A glutamate sits on a strand among alanine, valine and isoleucine side chains, placing a negative charge in a largely nonpolar patch of the target, a DUF4402 domain-containing protein from Sphingomonas. The binder is a nanobody, and residues are numbered sequentially along each chain, not by an antibody scheme.

Target sequence: MPRRFITSCPRTCVGAATVLCALLASTSASATAVAGAASVTIVAPVIAREEAPLAFGSIDSSSSGVVLTVNPDGTTRCSRAASCTGRASPAIFALTGTAGERVGVTVTDHATLSSAAGDSLQVALTLGSPQLDLIAGKARVAIGGEIIVPAGQAPGGYHGAFHVDVDYQ

Starting nanobody: EVQLVESGGGLVQPGGSLRLSCAASGGTFRIFSMGWFRQAPGKEREFVAAILMGLGQTAYADSVKGRFTISADNSKNTAYLQMNSLKPEDTAVYYCAKSSGGPDWDWGQGTLVTVSS

This is the structural model for those sequences.
């Protein structure tokens, strides 16, 4: 509970604080009064919706191991360009919440991708920005990743999931 | 600014061994992977080996598989490349690389390895 007077109350809605200050001049010693102020902000829950998955495209590791990086800004690096084809792109999550508020974002450090045959690959996840402002109540967070594929990795589609946490700051 | 401190190169006879090390220092950013590329005179830089920091998954170029071993000490942000059964065709400048969330790999200055009788 704040214990101070405020004269910086809203330009149109300060009557209690201003009136209390104006009226205090007529009181006896036992009638001293001071204005306090209280405030609270009630925020909307942050809603996150996946707009795009993290994708590494197609990787040919038959003759050599491959390192492929998908940056949150959409750029990519492949240790052997001929081995990396198809669409590689970061995950995009659309965030909705209370306009003007700031959110913090965290992501798990790694994800496991698995094939139907039970083979696996590890991905290091990368976060574009750990903090975002909700402009008009909206923001987008991009999540990239880096995958290391050993030479001769079993062919197939590899898929997995990861966790993204978003909290008001 | 993160810096890569490389060591371990030199001259060795065919069949010999060398160990390269690469330590990342000066940053607060998480390192996702570390590895080596190499460049022989007149050739393009080629991938040698990489390791995913933390979980330790590795990848090797086919030409070094079975002879080179990459490892990491995550507490020191340091990678090591043990190079065994060296051949004259392994002669190159070996560049340490790390990935930590920028648009490009971060490169070391390079370490010369010469395999010659």
């Amino acid at each position: 509970m704040p214990r101070r007077f405020i004269t910086s109350c809203p330009r149109t809605c300060v009557g209690a604080a201003t009136v209390l200050c104006a009226l205090l001049a007529s009181t006896s010693a036992s009638a001293t009064a001071v204005a306090g102020a209280a405030s609270v902000t009630i925020v909307a829950p942050v809603i996150a919706r996946e707009e795009a998955p993290l994708a590494f495209g197609s990787i040919d590791s038959s003759s050599s191991g491959v390192v492929l990086t998908v940056n949150p800004d959409g750029t990519t690096r492949c240790s052997r360009a001929a081995s990396c084809t198809g669409r590689a792109s970061p995950a995009i999550f659309a965030l909705t919440g209370t306009a003007g508020e700031r959110v913090g974002v965290t992501v798990t450090d790694h994800a496991t991708l698995s094939s139907a045959a039970g083979d696996s690959l590890q991905v290091a996840l990368t976060l574009g920005s750990p903090q975002l402002d909700l402009i008009a109540g909206k923001a987008r967070v991009a999540i990239g990743g880096e995958i290391i594929v050993p030479a001769g990795q079993a062919p197939g589609g590899y898929h997995g999931a990861f966790h993204v946490d978003v909290d008001y700051q | 600014e993160v810096q890569l401190v490389e060591s371990g190169g030199g001259l060795v006879q065919p069949g010999g061994s060398l160990r390269l090390s690469c330590a990342a220092s000066g940053g607060t950013f998480r390192i996702f992977s570390m590895g080596w590329f190499r460049q022989a005179p007149g050739k393009e830089r080629e991938f040698v080996a990489a390791i995913l920091m933390g979980l330790g998954q590795t990848a090797y170029a086919d030409s070094v598989k079975g002879r080179f071993t990459i490892s990491a000490d995550n507490s020191k942000n340091t990678a090591y490349l043990q190079m065994n059964s060296l051949k004259p065709e392994d002669t190159a400048v070996y560049y340490c690389a790390k990935s930590s969330g920028g648009p490009d790999w971060d490169w070391g200055q390079g370490t010369l390895v010469t395999v010659s009788s």

That glutamate is the target's E146, and in the starting design it accepts hydrogen bonds from the binder's S33 and S99. Every structure and every change in binding described here is computed, not measured. Each mutant is compared with the parent, the best design up to that point, and mutated positions always belong to the binder.

## Aspartate at 57

The first mutation is Q to D at position 57, in CDR2, where the glutamine lies against the target's Q122 and hydrogen bonds to its backbone. The result is a large decline in predicted binding. No reliable pose emerges, but aspartate is shorter and cannot donate a hydrogen bond, so it may be unable to keep that link.

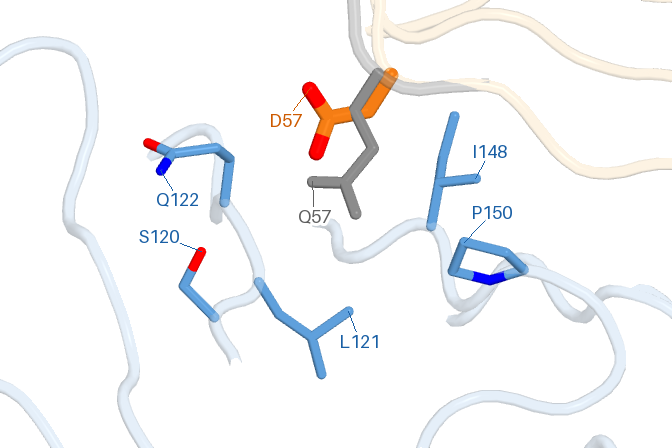
Q to D at position 57 near the target's Q122, I148 and P150, with the old side chain gray, the new one orange and target residues blue. Here and below, any dashes link polar atoms that lie close in one sampled model; the discussion ignores those that don't recur across predictions.

## Tyrosine at 52

This mutant changes L to Y at position 52, a CDR2 leucine resting on the target's Q122, A124 and I148. The predicted effect is that binding gets much weaker. The complex cannot be modelled with confidence; a rigid ring may be too bulky here.

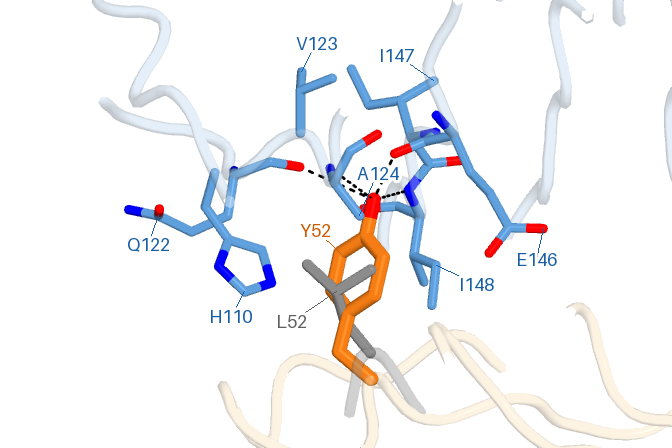
L to Y at position 52, with the target's Q122, A124, E146 and I148.

## Valine at 52

The same leucine is replaced again, L to V at position 52. Predicted binding goes down sharply. There is again no dependable pose, though valine plausibly falls short of the surface that leucine reaches.

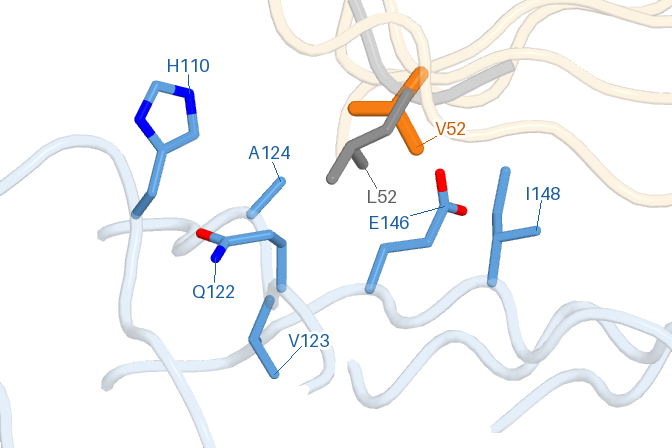
L to V at position 52, with the target's Q122, A124 and I148.

## Phenylalanine at 55

L to F at position 55 alters a CDR2 residue lying against the target's H110 and Q122. Binding is expected to stay about the same. The ring meets the same two residues, suggesting room for extra bulk but no reward for it. Leucine is retained.

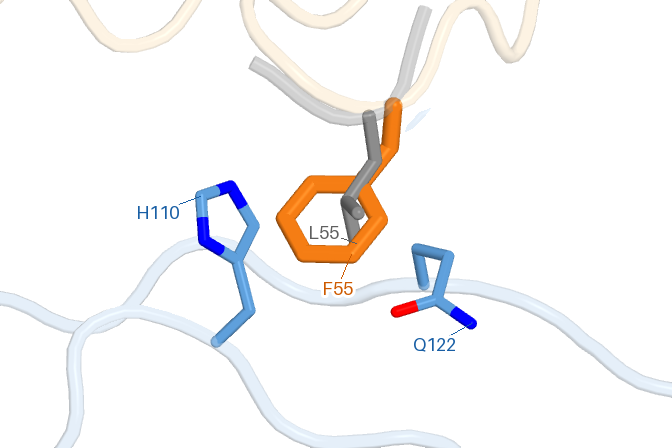
L to F at position 55, beside the target's H110 and Q122.

## Alanine at 99

S to A at position 99, in CDR3, removes a hydroxyl that hydrogen bonds to the target's R77 and E146. What follows is a decline in predicted binding. Alanine only grazes T69 and E146. The binder's G102 also loses its backbone bond to R77, and a new salt bridge from the binder's D104 to R77 apparently does not repay these losses.

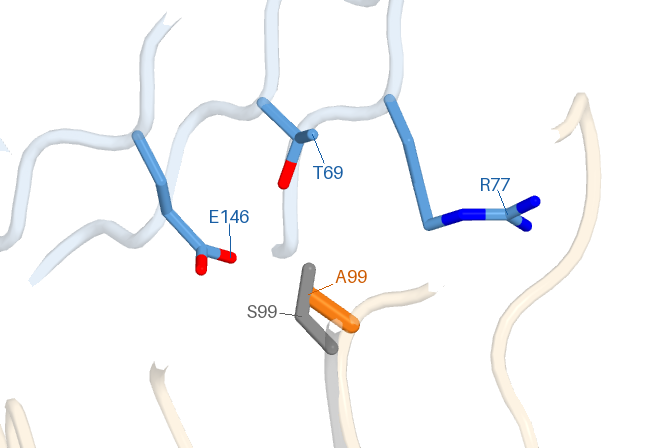
S to A at position 99, with the target's T69, R77 and E146.

## Histidine at 55, lysine at 57

This mutant combines L to H at position 55 with Q to K at position 57. Both original residues touch the target's Q122, the leucine also meeting H110 and the glutamine bonding to the Q122 backbone. The computed effect is that binding gets weaker. H55 keeps the leucine's contacts and adds a hydrogen bond to Q122, while K57 lies along Q122 and P150 without the backbone bond. The binder's A59 and D62 also leave the target's G65 and S63. These losses may outweigh the new bond, but neither mutation can be blamed alone.

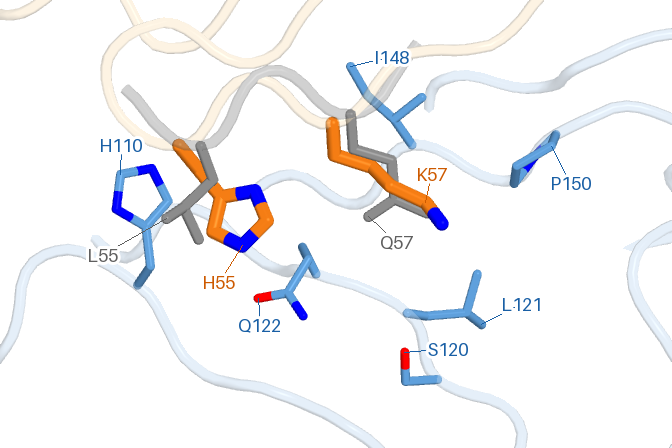
L to H at position 55 and Q to K at position 57, around the target's H110, Q122 and P150.

## Methionine at 52

L to M at position 52 exchanges the branched side chain on the target's Q122, A124 and I148 for an unbranched one. Predicted binding goes up. Methionine contacts H110, Q122 and V123, while the binder's W105 parts from the target's V67. A long, flexible chain probably adapts to this surface better than leucine, valine or tyrosine. This mutant becomes the parent.

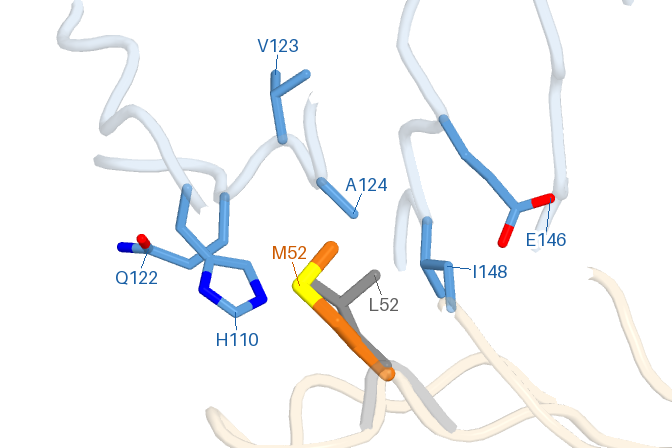
L to M at position 52, with the target's H110, Q122, V123, A124 and I148.

## Aspartate at 57 alongside M52

Q to D at position 57 is now made in the new parent, where the glutamine touches the target's I148 and bonds to the backbones of Q122 and I148. The mutation is expected to weaken binding. Aspartate merely leans on Q122, although the binder's W105 regains V67. Losing both hydrogen bonds is the probable cost, consistent with the earlier substitutions here.

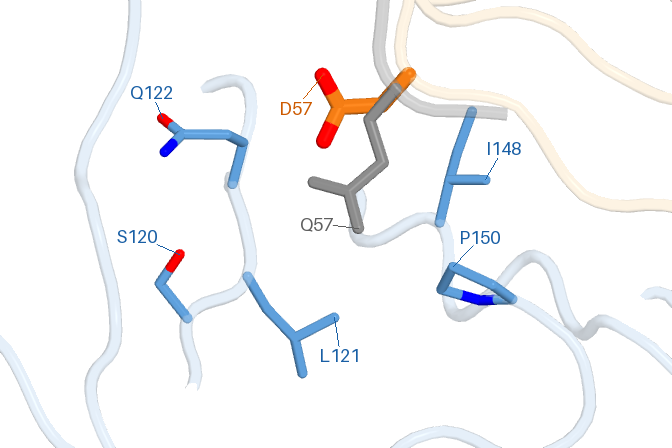
Q to D at position 57 in the M52 parent, near the target's Q122 and I148.

## Leucines at 33 and 104

S to L at position 33 comes with D to L at position 104. The CDR1 serine hydrogen bonds to the target's E146, and the CDR3 aspartate just brushes R77. Together the mutations bring a large decline in predicted binding. L33 presses against V67, E146 and I148, while L104 remains marginal. The binder's I31 and M52 gain contacts, but its F32 leaves A124 and T126, and its R30 loses a bond to the D109 backbone. Covering a carboxylate while removing its partner is a plausible cause, though the mutations are not separated.

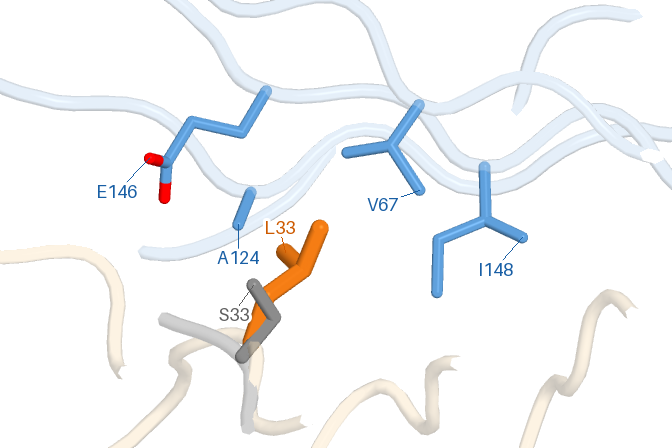
S to L at position 33, with the target's V67, A124, E146 and I148.

## Threonine at 50

A to T at position 50 enlarges a CDR2 residue that scarcely reaches the target's V67 and I148. The modelled effect is that binding weakens. Threonine makes fuller contact with both, and the binder's F32 gains E146, so the contacts do not explain the result.

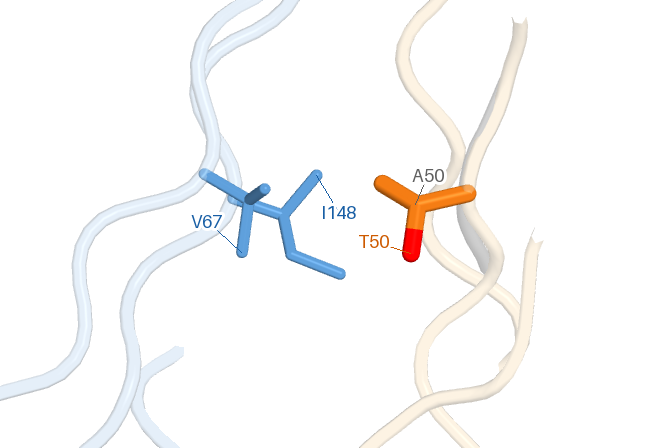
A to T at position 50, with the target's V67 and I148.

## Leucine at 32, valine at 102

This mutant pairs F to L at position 32 with G to V at position 102. The CDR1 phenylalanine rests on the target's A124 and T126, and the CDR3 glycine backbone bonds to N71 and R77. Predicted binding rises. L32 keeps both contacts and adds E146, and the binder's M52 gains A124. V102 only skims N71, and both the glycine's bonds and the bond from S99 to R77 disappear. A closer fit around A124 and E146 may compensate, but credit cannot be divided. Both mutations are carried forward.

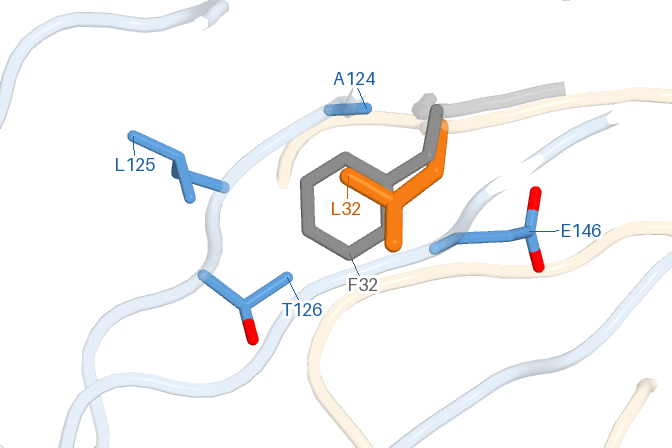
F to L at position 32, with the target's A124, T126 and E146.

## Methionine at 32, glycine at 58

L to M at position 32 is joined by T to G at position 58. The leucine contacts the target's A124, T126 and E146, whereas the CDR2 threonine hardly meets I148 and P150. The pair is expected to weaken binding. Both positions keep their contacts, and the binder's M53 gains a backbone bond to H110, so the interface offers no clear explanation. Added flexibility from either mutation is one possibility.

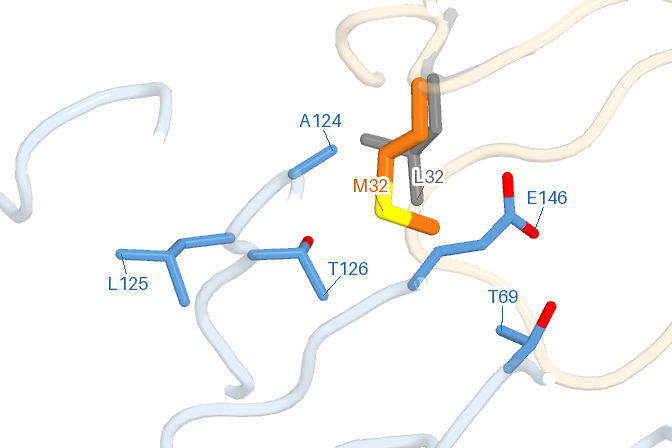
L to M at position 32, with the target's A124, T126 and E146.

## Arginine at 52

M to R at position 52 puts a charge where methionine spans the target's H110, Q122, V123, A124 and I148. The result is an improvement in predicted binding. Arginine lies along A124, E146 and I148, forms a salt bridge with E146 and hydrogen bonds to its backbone. The binder's D62 gains a backbone bond to S64, while its L32 leaves A124. Arginine seems to suit both characters of the patch, with a flexible stem for the nonpolar residues and a positive tip for the glutamate. This mutant is the new parent.

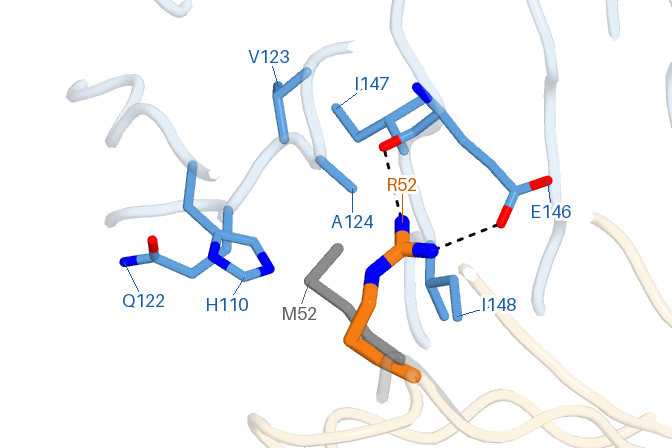
M to R at position 52, with the target's Q122, A124, E146 and I148.

## Leucine at 30, asparagine at 32

R to L at position 30 accompanies L to N at position 32. The CDR1 arginine forms a salt bridge with the target's D109 and bonds to the backbones of D109 and L125; the leucine touches T126 and E146. The predicted effect is that binding gets far weaker. No trustworthy pose is obtained, and losing either the charged anchor or the nonpolar contact could be responsible.

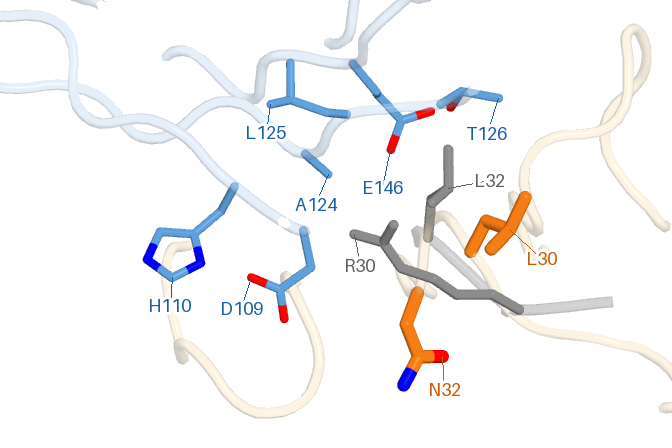
R to L at position 30 and L to N at position 32, near the target's D109, L125, T126 and E146.

## Lysine at 32

L to K at position 32 changes only the leucine against the target's T126 and E146. Predicted binding falls steeply. The pose is too uncertain to interpret, but a nearby glutamate evidently does not guarantee a place for a positive charge, perhaps because the binder's R52 already pairs with it.

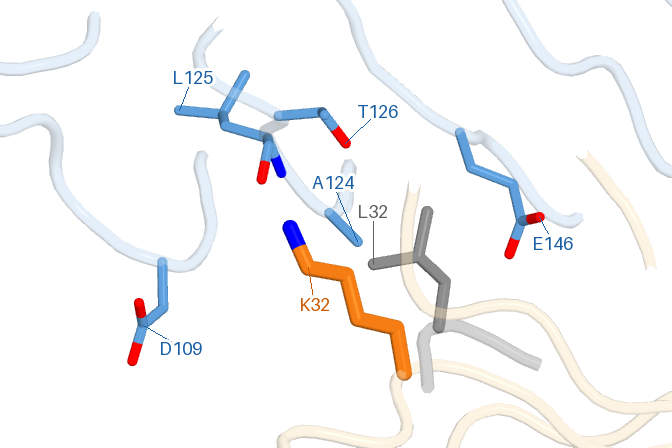
L to K at position 32, with the target's D109, T126 and E146.

## Leucine at 52

R to L at position 52 restores the starting residue in place of the arginine paired with the target's E146. The reversion is expected to weaken binding greatly. Leucine returns to Q122, A124 and I148, and the binder's Q57 regains its bond to the Q122 backbone, but its D62 loses the bond to S64. The missing salt bridge and hydrogen bond to E146 are probably the main cost.

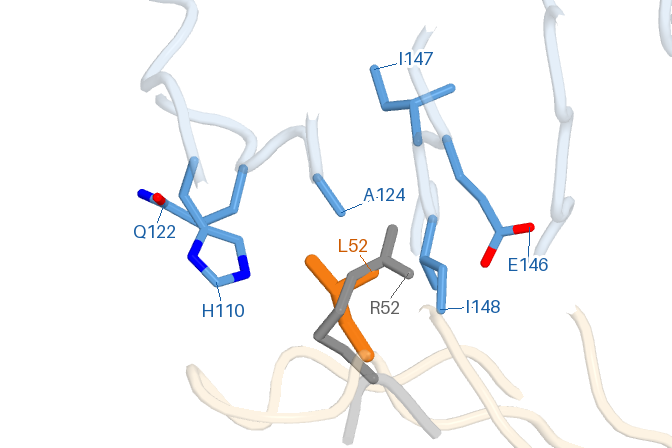
R to L at position 52, with the target's Q122, A124, E146 and I148.

## Valine at 32

L to V at position 32 shortens the side chain touching the target's T126 and E146. What follows is a large decline in predicted binding. Valine reaches only E146, and packing is lost between the binder's R30 and D109 and between its R52 and E146. Leucine may therefore help seat both arginines.

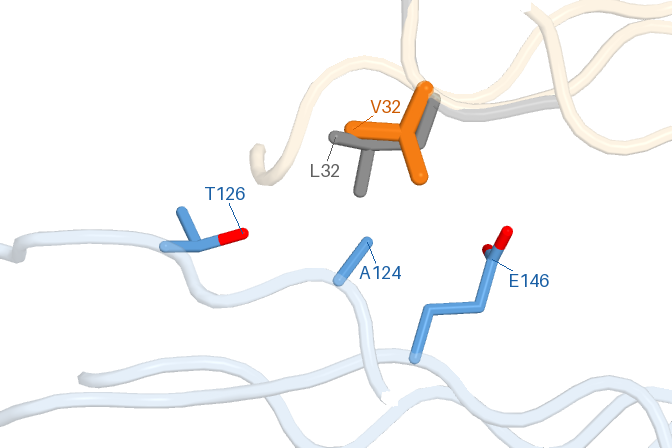
L to V at position 32, with the target's A124, T126 and E146.

## What the predictions favor

The best design carries F to L at position 32, L to R at position 52 and G to V at position 102. Its interface is modelled with confidence, and it is predicted to bind far better than the starting nanobody.

Final nanobody: EVQLVESGGGLVQPGGSLRLSCAASGGTFRILSMGWFRQAPGKEREFVAAIRMGLGQTAYADSVKGRFTISADNSKNTAYLQMNSLKPEDTAVYYCAKSSGVPDWDWGQGTLVTVSS

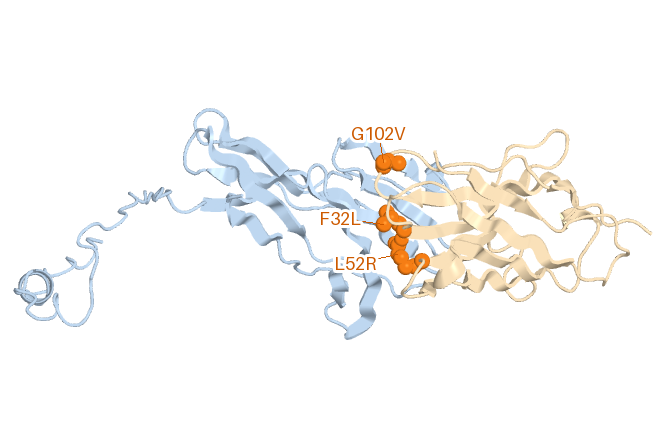
The final complex, with the target pale blue, the binder pale orange and the side chains that differ from the start as orange spheres.

The predictions favor a binder that surrounds the target's E146 with polar partners: arginine at position 52, its stem across A124 and I148, and small hydroxyl side chains at 33 and 99. They favor leucine at 32 against T126, glutamine at 57 beside Q122, and retaining R30 opposite D109, although positions 30 and 33 are changed only in double mutants. Position 55 accepts leucine or phenylalanine. Around this core, the binder's F37 and F47 cover the target's S79 and V67, its Y60 and D62 hold the S63 to G65 loop, and its D104 and W105 engage R77.

The predictions disfavor tyrosine or branched side chains at 52, lysine or valine at 32, aspartate at 57, threonine at 50, and trading the hydrogen bonds to E146 for nonpolar contact.